The starting design is an antibody Fv set against a DUF1488 domain-containing protein from Gammaproteobacteria. None of these binders has been made or tested; structures and binding effects alike are predictions.

Target: MEFEDAASWDDKFSGVKFAAKAAGKRYIFAVSRSALIDFFQTADTKEQAFLNFEENRSRFERLATRRVVEEKLPHDDGPIVITYLICIEYQL

Starting design: VH: EVQLVQSGAEVKKPGESLKISCKGSGYTSTIPLIGWVRQMPGKGLEWMGIIDLDESDTRYSPSFQGQVTISADKSITTAYLQWSSLKASDTAMYYCARLDGAPPRSTVKLWGQGTLVTVSS VL: DIVMTQTPLSSPVTLGQPASISCRSSQSLLYNYGYYTLSWLQQRPGQPPRLLIYEASNRASGVPDRFSGSGAGTDFTLKISRVEAEDVGVYYCMQLSLGHSTFGGGTKVEIK

In silico complex, binder last:
């Protein structure tokens, strides 16, 4: 997968969205607030959550790739959500 | 002094429904993950499942999948364990526990006091 | 699922003598970065479980130094260097990986 450099906070979702392309298909991923704050046990702020994503971006990108491949997730069924429990299961 | 406080003991008959609770108290804490553990009389501990209170994201151990429902109300920092139809074999002590951190630093430091459920004719 | 096998099932010990409890997992408990997802719990009679050891060898806050954990891969050991009356109870190993936990069958420590 080829990940796009851009990542942004989504207020409605309360988490970080990022995207990748593969074989002409675009995948959108969303990392939940609990995955960003409670998994890393940091201060509960939007700023800290985004920092946690950026500092660990390569780990989230590898997890996102594994999820799509292992679960055969479609590119067009809404954002692929990465929750706290998903982080545990995929050994983030 | 964060605590997990469980609902009181229950005496039920087979076929009845039941919902027991586990509430975080003390500070307005972030209690994101609550696990449920069964201990049948004279037996060991069995992991039933876990819930993320913020996301309502839930995982069940295979032997409990479809047998119980784990749910939460994050507005009152409370997790629930629920049966639609109790069996005598559901007679046990039920504990809730908070999972802190993530692997490898995952720990279950905080435990509820237990809820005894007795199911008999 | 990861099966956790504890031995012995019962460990009667003379007061002040050591006790040793073994836990074997059906798969490696090695997590990313060289850490282990293995904990030891103590359950005193009539009480909820209490965390003793996390990450195979780290004592939880307030746990006396007579308790020690060791091991790697699939084989882990809890040792009590000098068993005291308050140590009577059942000890469980526990793993949390792949999104859920499993427990060992328990080892009962009692004073003989």
């Amino acid at each position: 997968m080829e990940f796009e450099d851009a990542a942004s906070w989504d207020d409605k979702f309360s988490g970080v969205k990022f995207a990748a392309k593969a074989a002409g298909k675009r995948y959108i991923f969303a990392v939940s607030r609990s995955a960003l704050i409670d998994f890393f046990q940091t201060a509960d702020t939007k700023e800290q959550a985004f920092l946690n994503f950026e500092e660990n971006r390569s780990r989230f990108e590898r997890l996102a790739t594994r999820r799509v491949v292992e679960e055969k997730l479609p590119h067009d069924d809404g954002p692929i959500v990465i929750t706290y429990l998903i982080c545990i299961e995929y050994q983030l | 002094e964060v605590q997990l406080v469980q609902s009181g003991a229950e005496v039920k008959k087979p076929g009845e429904s039941l919902k027991i609770s586990c509430k975080g108290s003390g500070y307005t804490s972030t209690i994101p993950l609550i696990g449920w553990v069964r201990q049948m009389p004279g037996k060991g501990l069995e992991w039933m499942g876990i819930i993320d209170l913020d996301e309502s994201d839930t995982r069940y151990s295979p032997s409990f999948q479809g047998q119980v429902t784990i749910s939460a109300d994050k507005s009152i920092t409370t997790a629930y364990l629920q049966w639609s139809s109790l069996k005598a074999s559901d007679t046990a002590m039920y504990y809730c526990a908070r999972l802190d951190g993530a692997p490898p630093r995952s720990t279950v430091k905080l435990w509820g006091q237990g809820t005894l459920v007795t199911v008999s004719s | 699922d990861i099966v956790m096998t504890q031995t012995p099932l019962s460990s009667p010990v003379t007061l002040g003598q050591p006790a040793s409890i073994s836990c074997r997992s059906s798969q490696s408990l090695l997590y990313n970065y060289g850490y282990y997802t293995l904990s030891w719990l103590q359950q005193r009679p009539g009480q909820p479980p209490r965390l003793l050891i996390y990450e195979a060898s780290n004592r939880a806050s307030g746990v006396p130094d007579r308790f020690s954990g060791s091991g790697a891969g699939t084989d882990f050991t809890l040792k009590i260097s000098r068993v005291e009356a308050e140590d009577v109870g059942v000890y469980y190993c526990m793993q949390l990986s792949l999104g859920h936990s499993t427990f060992g069958g328990g080892t009962k420590v009692e004073i003989k």

Numbering runs sequentially along each chain. Binder residues are labelled VH or VL, and unlabelled residues belong to the target.

VH makes most of the contacts. Its CDR-H1 and CDR-H2 gather around Tyr84 and Leu85 on a target helix, with VH Arg59 forming a salt bridge to Glu89. CDR-H3 rests against Phe39 and Ile88, while CDR-L1 reaches the loop residues Gln91 and Leu92.

## Trial 1: VH T30V and P32L

In CDR-H1, VH Thr30 grazes Asp38 and Asp44, and VH Pro32 lies against Asp38 and Tyr84. True or false: valine and leucine here weaken predicted binding.

Result: True, it weakens. The variant cannot be placed reliably on the target, so contacts offer no explanation. The starting design stays.

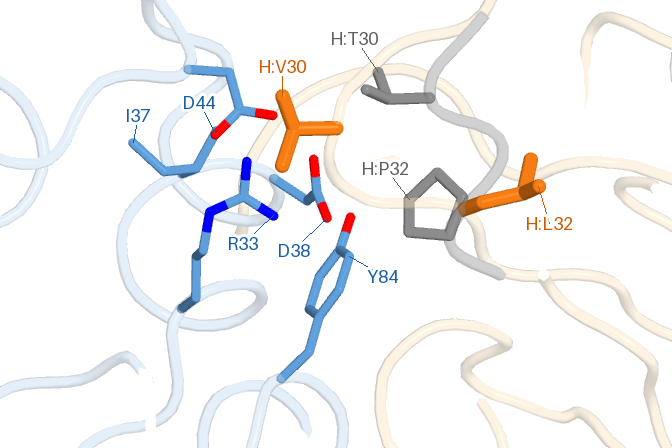
VH T30V and P32L, laid onto the earlier pose near Asp38, Asp44 and Tyr84, with old side chains gray, new ones orange and target residues blue. Dashes in these pictures mark polar contacts in a single prediction; a bond that most other predictions lack is treated as absent in the text.

## Trial 2: VH P103G and VL Y31N

VH Pro103 in CDR-H3 touches Ile88, while VL Tyr31 in CDR-L1 meets Gln91 and hydrogen-bonds to the Leu92 backbone. Do these substitutions push predicted affinity up or down?

Result: Up, by a lot, and both carry forward. VH Gly103 makes a backbone hydrogen bond to Tyr84, and VH Pro104 settles against Phe39. VL Asn31 has no lasting contact. Glycine's flexibility may let the loop fit better, though neither change is tested alone.

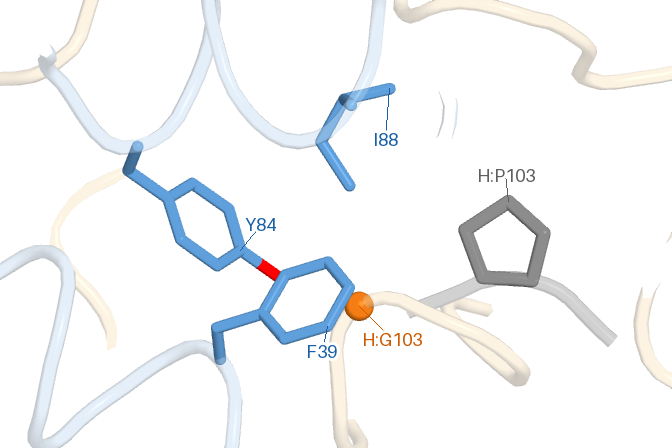
VH P103G near Phe39, Tyr84 and Ile88, with the old binder laid onto the new pose.

## Trial 3: VH D57K and A102G

VH Asp57 in CDR-H2 hydrogen-bonds to Thr83 and touches Leu85; VH Ala102 in CDR-H3 meets Gln41. With lysine and glycine, would predicted binding get stronger?

Result: No, it would weaken sharply. No dependable pose emerges, but reversing a charge and loosening the loop could each be costly.

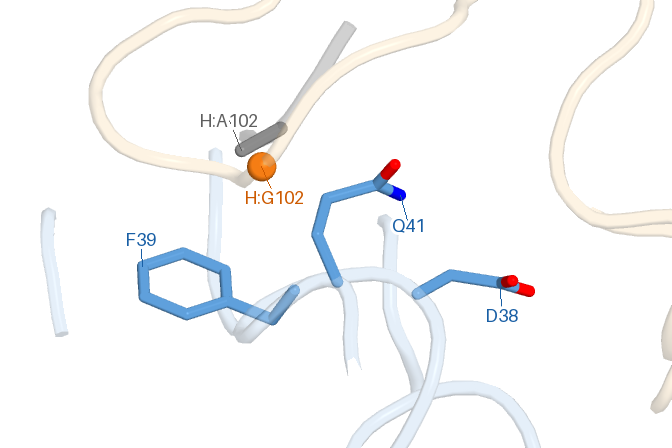
VH A102G beside Asp38, Phe39 and Gln41.

## Trial 4: VH I50V and VL N32S

VH Ile50 in CDR-H2 touches Leu85, and VL Asn32 in CDR-L1 hydrogen-bonds to Gln91. Would you keep or drop a variant that shortens both?

Result: Either way; predicted binding hardly shifts, and the best design so far stands. Valine loses Leu85, while serine still bonds to Gln91, suggesting that the trimmed atoms contribute little.

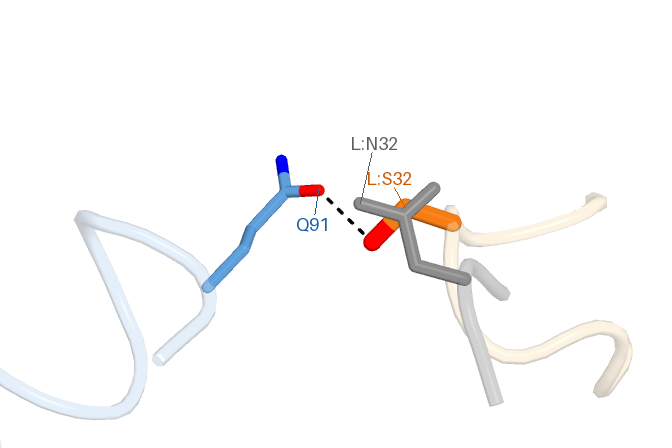
VL N32S beside Gln91.

## Trial 5: VH P32K and S106F

VH Pro32 now only brushes Asp38, and VH Ser106 in CDR-H3 scarcely reaches Tyr84. With lysine and phenylalanine, is the binder predicted to attach better?

Result: Yes, it is, and both carry forward. The lysine forms a salt bridge with Asp38, hydrogen-bonds to Ser34 and touches Tyr84. The phenylalanine covers Tyr84 and Ile88. Charge pairing and burial of nonpolar surface may both help.

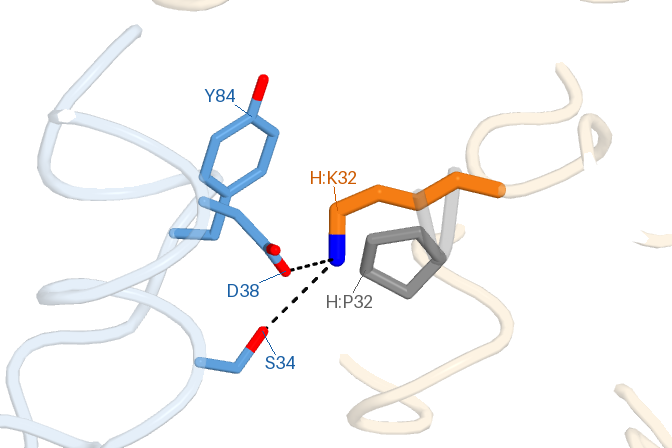
VH P32K with Ser34, Asp38 and Tyr84.

## Trial 6: VL N32R and Y33V

VL Asn32 hydrogen-bonds to Gln91, while VL Tyr33 touches Phe39 and bonds to the backbone of Gln91 and Leu92. True or false: this pair weakens predicted binding.

Result: True, it weakens. Arginine merely leans on Gln91, valine makes no stable contact, and VH Gly103 loses its bond to Tyr84. Giving up the hydrogen bonds of both CDR-L1 residues probably hurts.

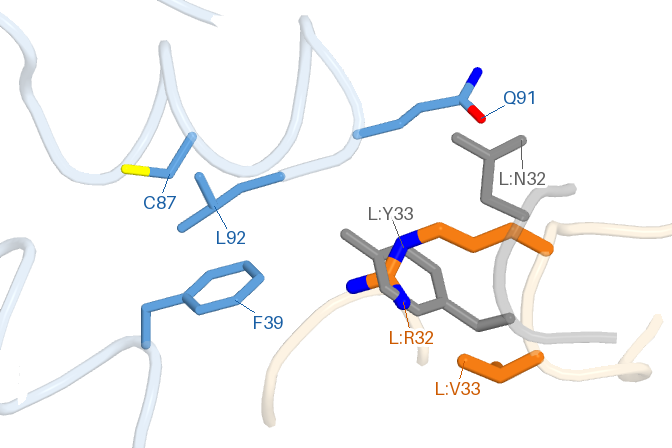
VL N32R and Y33V near Phe39, Gln91 and Leu92.

## Trial 7: VH E55L and G103L

VH Glu55 in CDR-H2 hydrogen-bonds to Ser32 and the Tyr84 backbone, and VH Gly103 also bonds to Tyr84. Do two leucines move computed affinity up or down?

Result: Down. VH Leu55 touches only Thr83, while VH Leu103 meets Phe39, Tyr84 and Ile88. The added packing apparently cannot repay the hydrogen bonds lost at both positions.

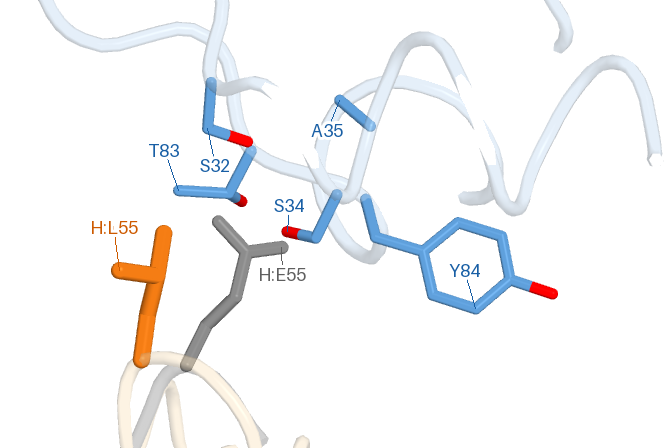
VH E55L near Ser32, Ser34, Thr83 and Tyr84.

## Trial 8: VH F106I and VL Y33T

VH Phe106 covers Tyr84 and Ile88, and VL Tyr33 contacts Phe39, Gln91 and Leu92. If smaller residues replaced both aromatics, would predicted binding get stronger?

Result: Yes, it would, and both carry forward. Isoleucine keeps the same partners. Threonine has no steady partner, but VL Asn32 picks up the Leu92 backbone bond, and VH Arg59 gains a salt bridge to Glu71. The smaller residues may allow the interface to settle more comfortably.

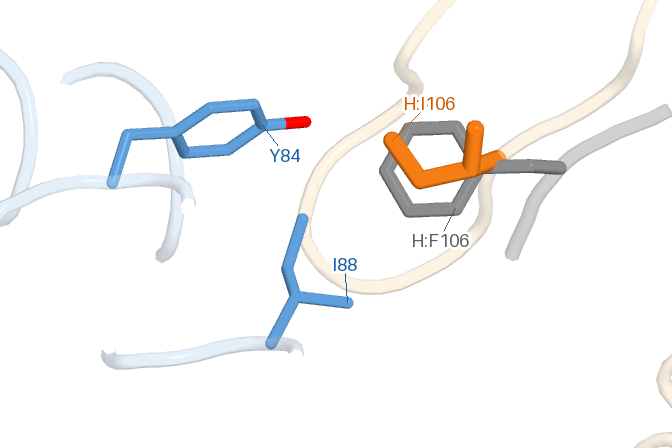
VH F106I against Tyr84 and Ile88.

## Trial 9: VH G103L and VL L98V

VH Gly103 bonds to Tyr84, and VL Leu98 in CDR-L3 lies against Leu85, Ile88 and Glu89. Would you keep this variant or drop it?

Result: Drop it; predicted binding suffers. Valine retains those partners, but VH Leu103 trades the Tyr84 bond for contact with Phe39. VH Pro104 loses Phe39 and VH Ile106 loses Tyr84, suggesting that the added bulk displaces CDR-H3.

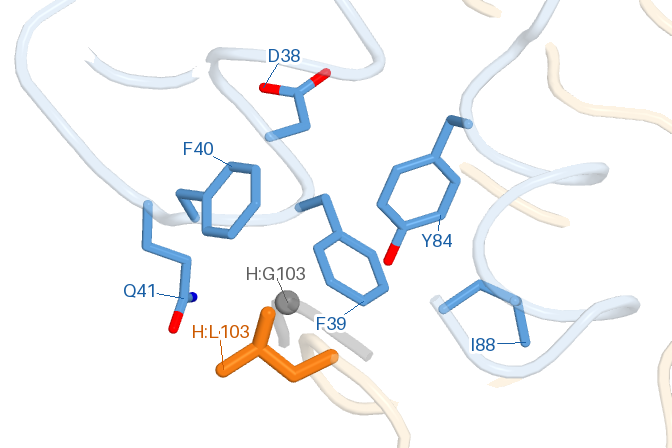
VH G103L near Phe39, Tyr84 and Ile88.

## Trial 10: VH R59H and G103L

VH Arg59 in CDR-H2 pairs with Glu71 and Glu89 and touches Leu85 and Ile86; VH Gly103 bonds to Tyr84. After these substitutions, does the modelled binder attach better?

Result: No, far less well. Histidine keeps the packing and hydrogen-bonds to Glu89, but the salt bridges vanish. Leucine meets Phe39 and Ile88 without bonding to Tyr84. The two disturbances may compound each other.

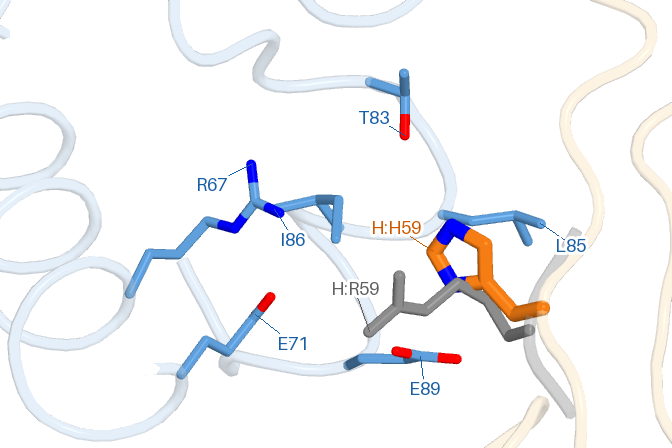
VH R59H among Arg67, Glu71, Leu85, Ile86 and Glu89.

## Trial 11: VH G103L and VL G99K

VH Gly103 bonds to Tyr84, while VL Gly99 in CDR-L3 just skims Glu89. True or false: replacing both glycines weakens predicted binding.

Result: True, and greatly. Lysine gains a salt bridge to Glu89, and leucine touches Phe39, Tyr84 and Ile88. However, the Tyr84 bond goes, along with some neighboring CDR-H3 packing. Either glycine may permit a loop shape that larger residues resist.

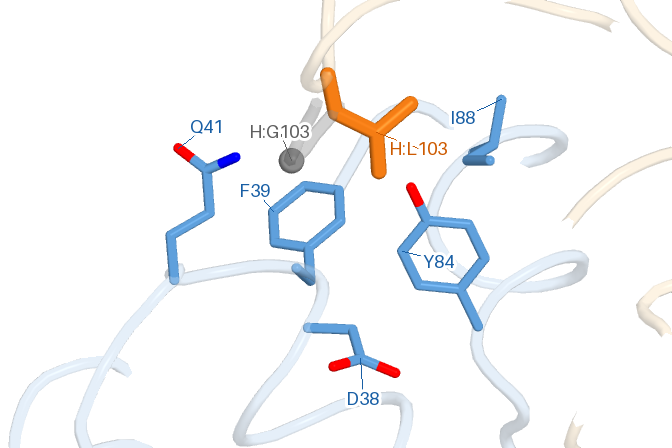
VH G103L beside Phe39, Gln41, Tyr84 and Ile88.

## Trial 12: VH K32L and L33R

In CDR-H1, VH Lys32 engages Ser34, Asp38 and Tyr84, and VH Leu33 rests on Tyr84 and Leu85. Does moving the positive charge along by one position send predicted affinity up or down?

Result: Down. Arginine takes over the Asp38 salt bridge and touches Tyr84, but the new leucine finds no partner. These positions lose Ser34 and Leu85, so preserving the charge pair seems insufficient.

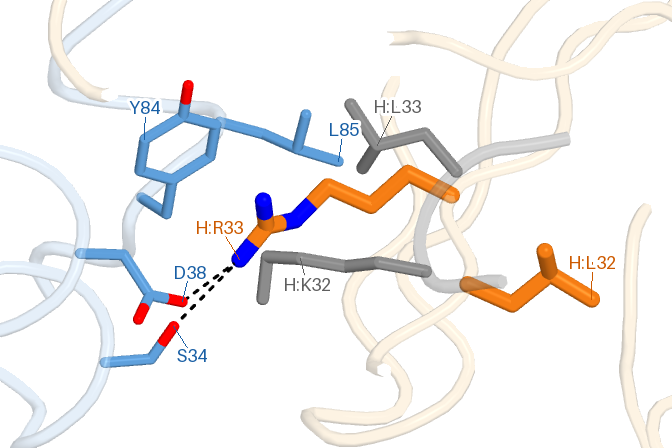
VH K32L and L33R with Ser34, Asp38, Tyr84 and Leu85.

## Trial 13: VH A102L and VL N32Q

VH Ala102 lightly touches Gln41 and Tyr84, and VL Asn32 bonds to the backbone of Gln91 and Leu92. With longer side chains here, would predicted binding strengthen?

Result: No, it would weaken instead. Leucine only grazes Gln41, and glutamine keeps just the bond from its own backbone to Gln91. Its extra methylene may carry the amide out of position.

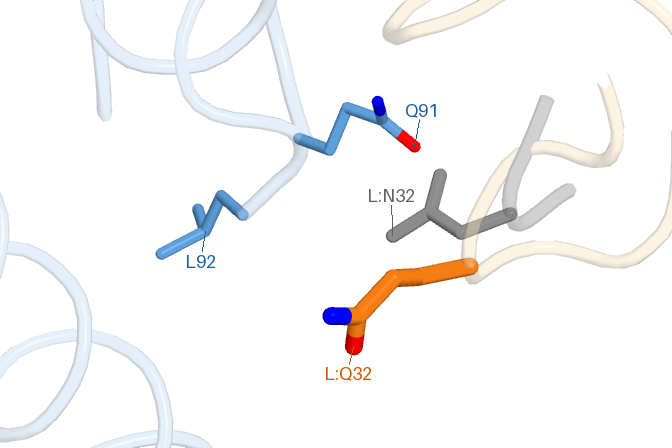
VL N32Q beside Gln91 and Leu92.

## Trial 14: VH E55K and G103D

VH Glu55 hydrogen-bonds to Ser32 and the Tyr84 backbone, and VH Gly103 bonds to Tyr84. Would you keep or drop lysine and aspartate here?

Result: Drop them; predicted binding suffers badly. The pose is too uncertain to read contacts from. Lysine cannot accept hydrogen bonds as glutamate does, and aspartate might be repelled by Asp38.

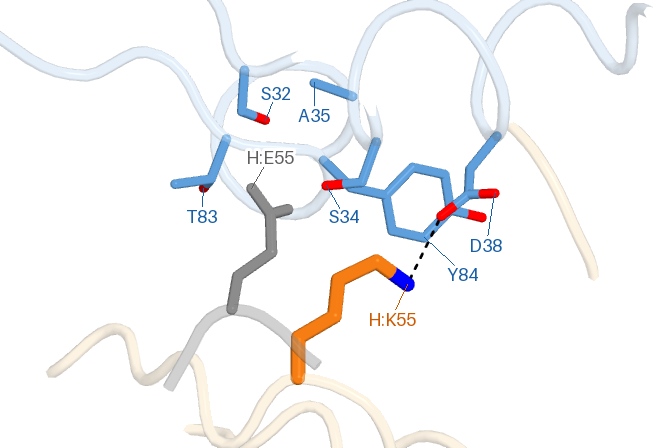
VH E55K near Ser32, Ser34, Thr83 and Tyr84.

## Trial 15: VH R59Y and VL S97D

VH Arg59 bridges Glu71 and Glu89 but sits near the positive Arg67. VL Ser97 in CDR-L3 brushes Glu89. Is this variant expected to attach better?

Result: No, about as before, so it is not carried forward. Tyrosine touches Leu85 and hydrogen-bonds to Glu89, while aspartate makes no lasting contact. Aromatic packing and less repulsion may offset the lost salt bridges, which cautions against blaming trial 10 on their loss alone.

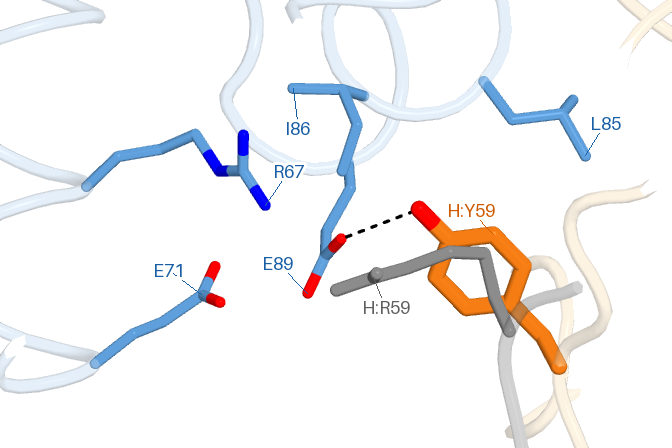
VH R59Y among Arg67, Glu71, Leu85 and Glu89.

## Trial 16: VH G103F and VL H100N

VH Gly103 bonds to Tyr84, and VL His100 in CDR-L3 leans on Glu89. True or false: this pair weakens predicted binding.

Result: True, it weakens. Phenylalanine keeps the Tyr84 bond, adds a backbone bond to Gln41 and covers Phe39 and Ile88. Yet VH Pro104 and VH Ile106 lose their packing, and asparagine lets go of Glu89. Bulk may crowd out neighbors even when the hydrogen bond survives.

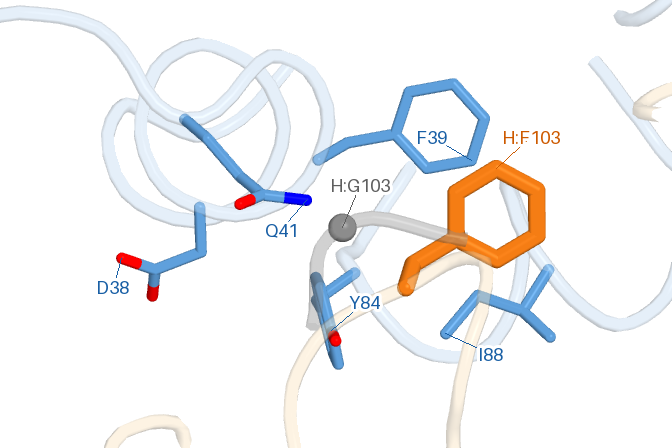
VH G103F near Phe39, Gln41, Tyr84 and Ile88.

## What this target wants

The best design overall comes from trial 8 and is predicted to bind far better than the start. It carries VH P32K, P103G and S106I, with VL Y31N and Y33T.

Final design: VH: EVQLVQSGAEVKKPGESLKISCKGSGYTSTIKLIGWVRQMPGKGLEWMGIIDLDESDTRYSPSFQGQVTISADKSITTAYLQWSSLKASDTAMYYCARLDGAGPRITVKLWGQGTLVTVSS VL: DIVMTQTPLSSPVTLGQPASISCRSSQSLLNNTGYYTLSWLQQRPGQPPRLLIYEASNRASGVPDRFSGSGAGTDFTLKISRVEAEDVGVYYCMQLSLGHSTFGGGTKVEIK

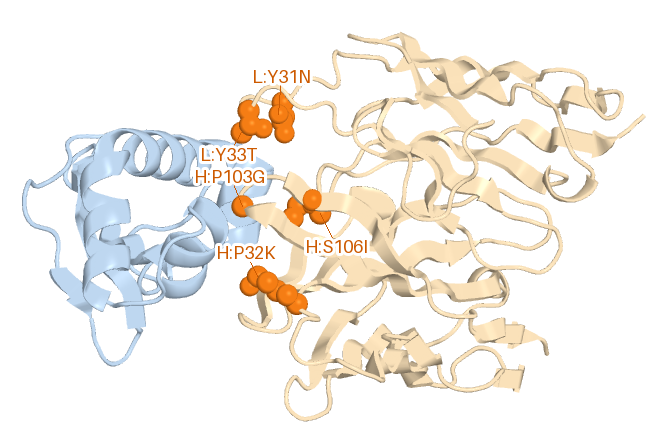
The final complex, with the target pale blue, the binder pale orange and side chains that differ from the start as orange spheres.

Every substitution comes paired with another, so preferences at single positions are inferences. The predictions favor nonpolar cover for the target's Tyr84, Leu85 and Ile88, supplied by VH Leu33, VH Ile106 and VL Leu98. They also favor glycine at VH 103, whose backbone bonds to Tyr84 while VH Pro104 rests on Phe39.

Around that core, they favor well-placed polar groups: VH Lys32 for Ser34 and Asp38, acidic VH Glu55 and VH Asp57 for Ser32 and Thr83, and a short hydrogen-bonding residue at VL 32 for Gln91. Arginine or tyrosine appears workable at VH 59, facing Glu89, and the tyrosines at VL 31 and VL 33 seem dispensable.

The predictions argue against adding a side chain at VH 103, putting leucine at VH 32, reversing the charge at VH 55 or VH 57, or lengthening VL 32. A new contact seems to be worth little here if it unseats the ones around it.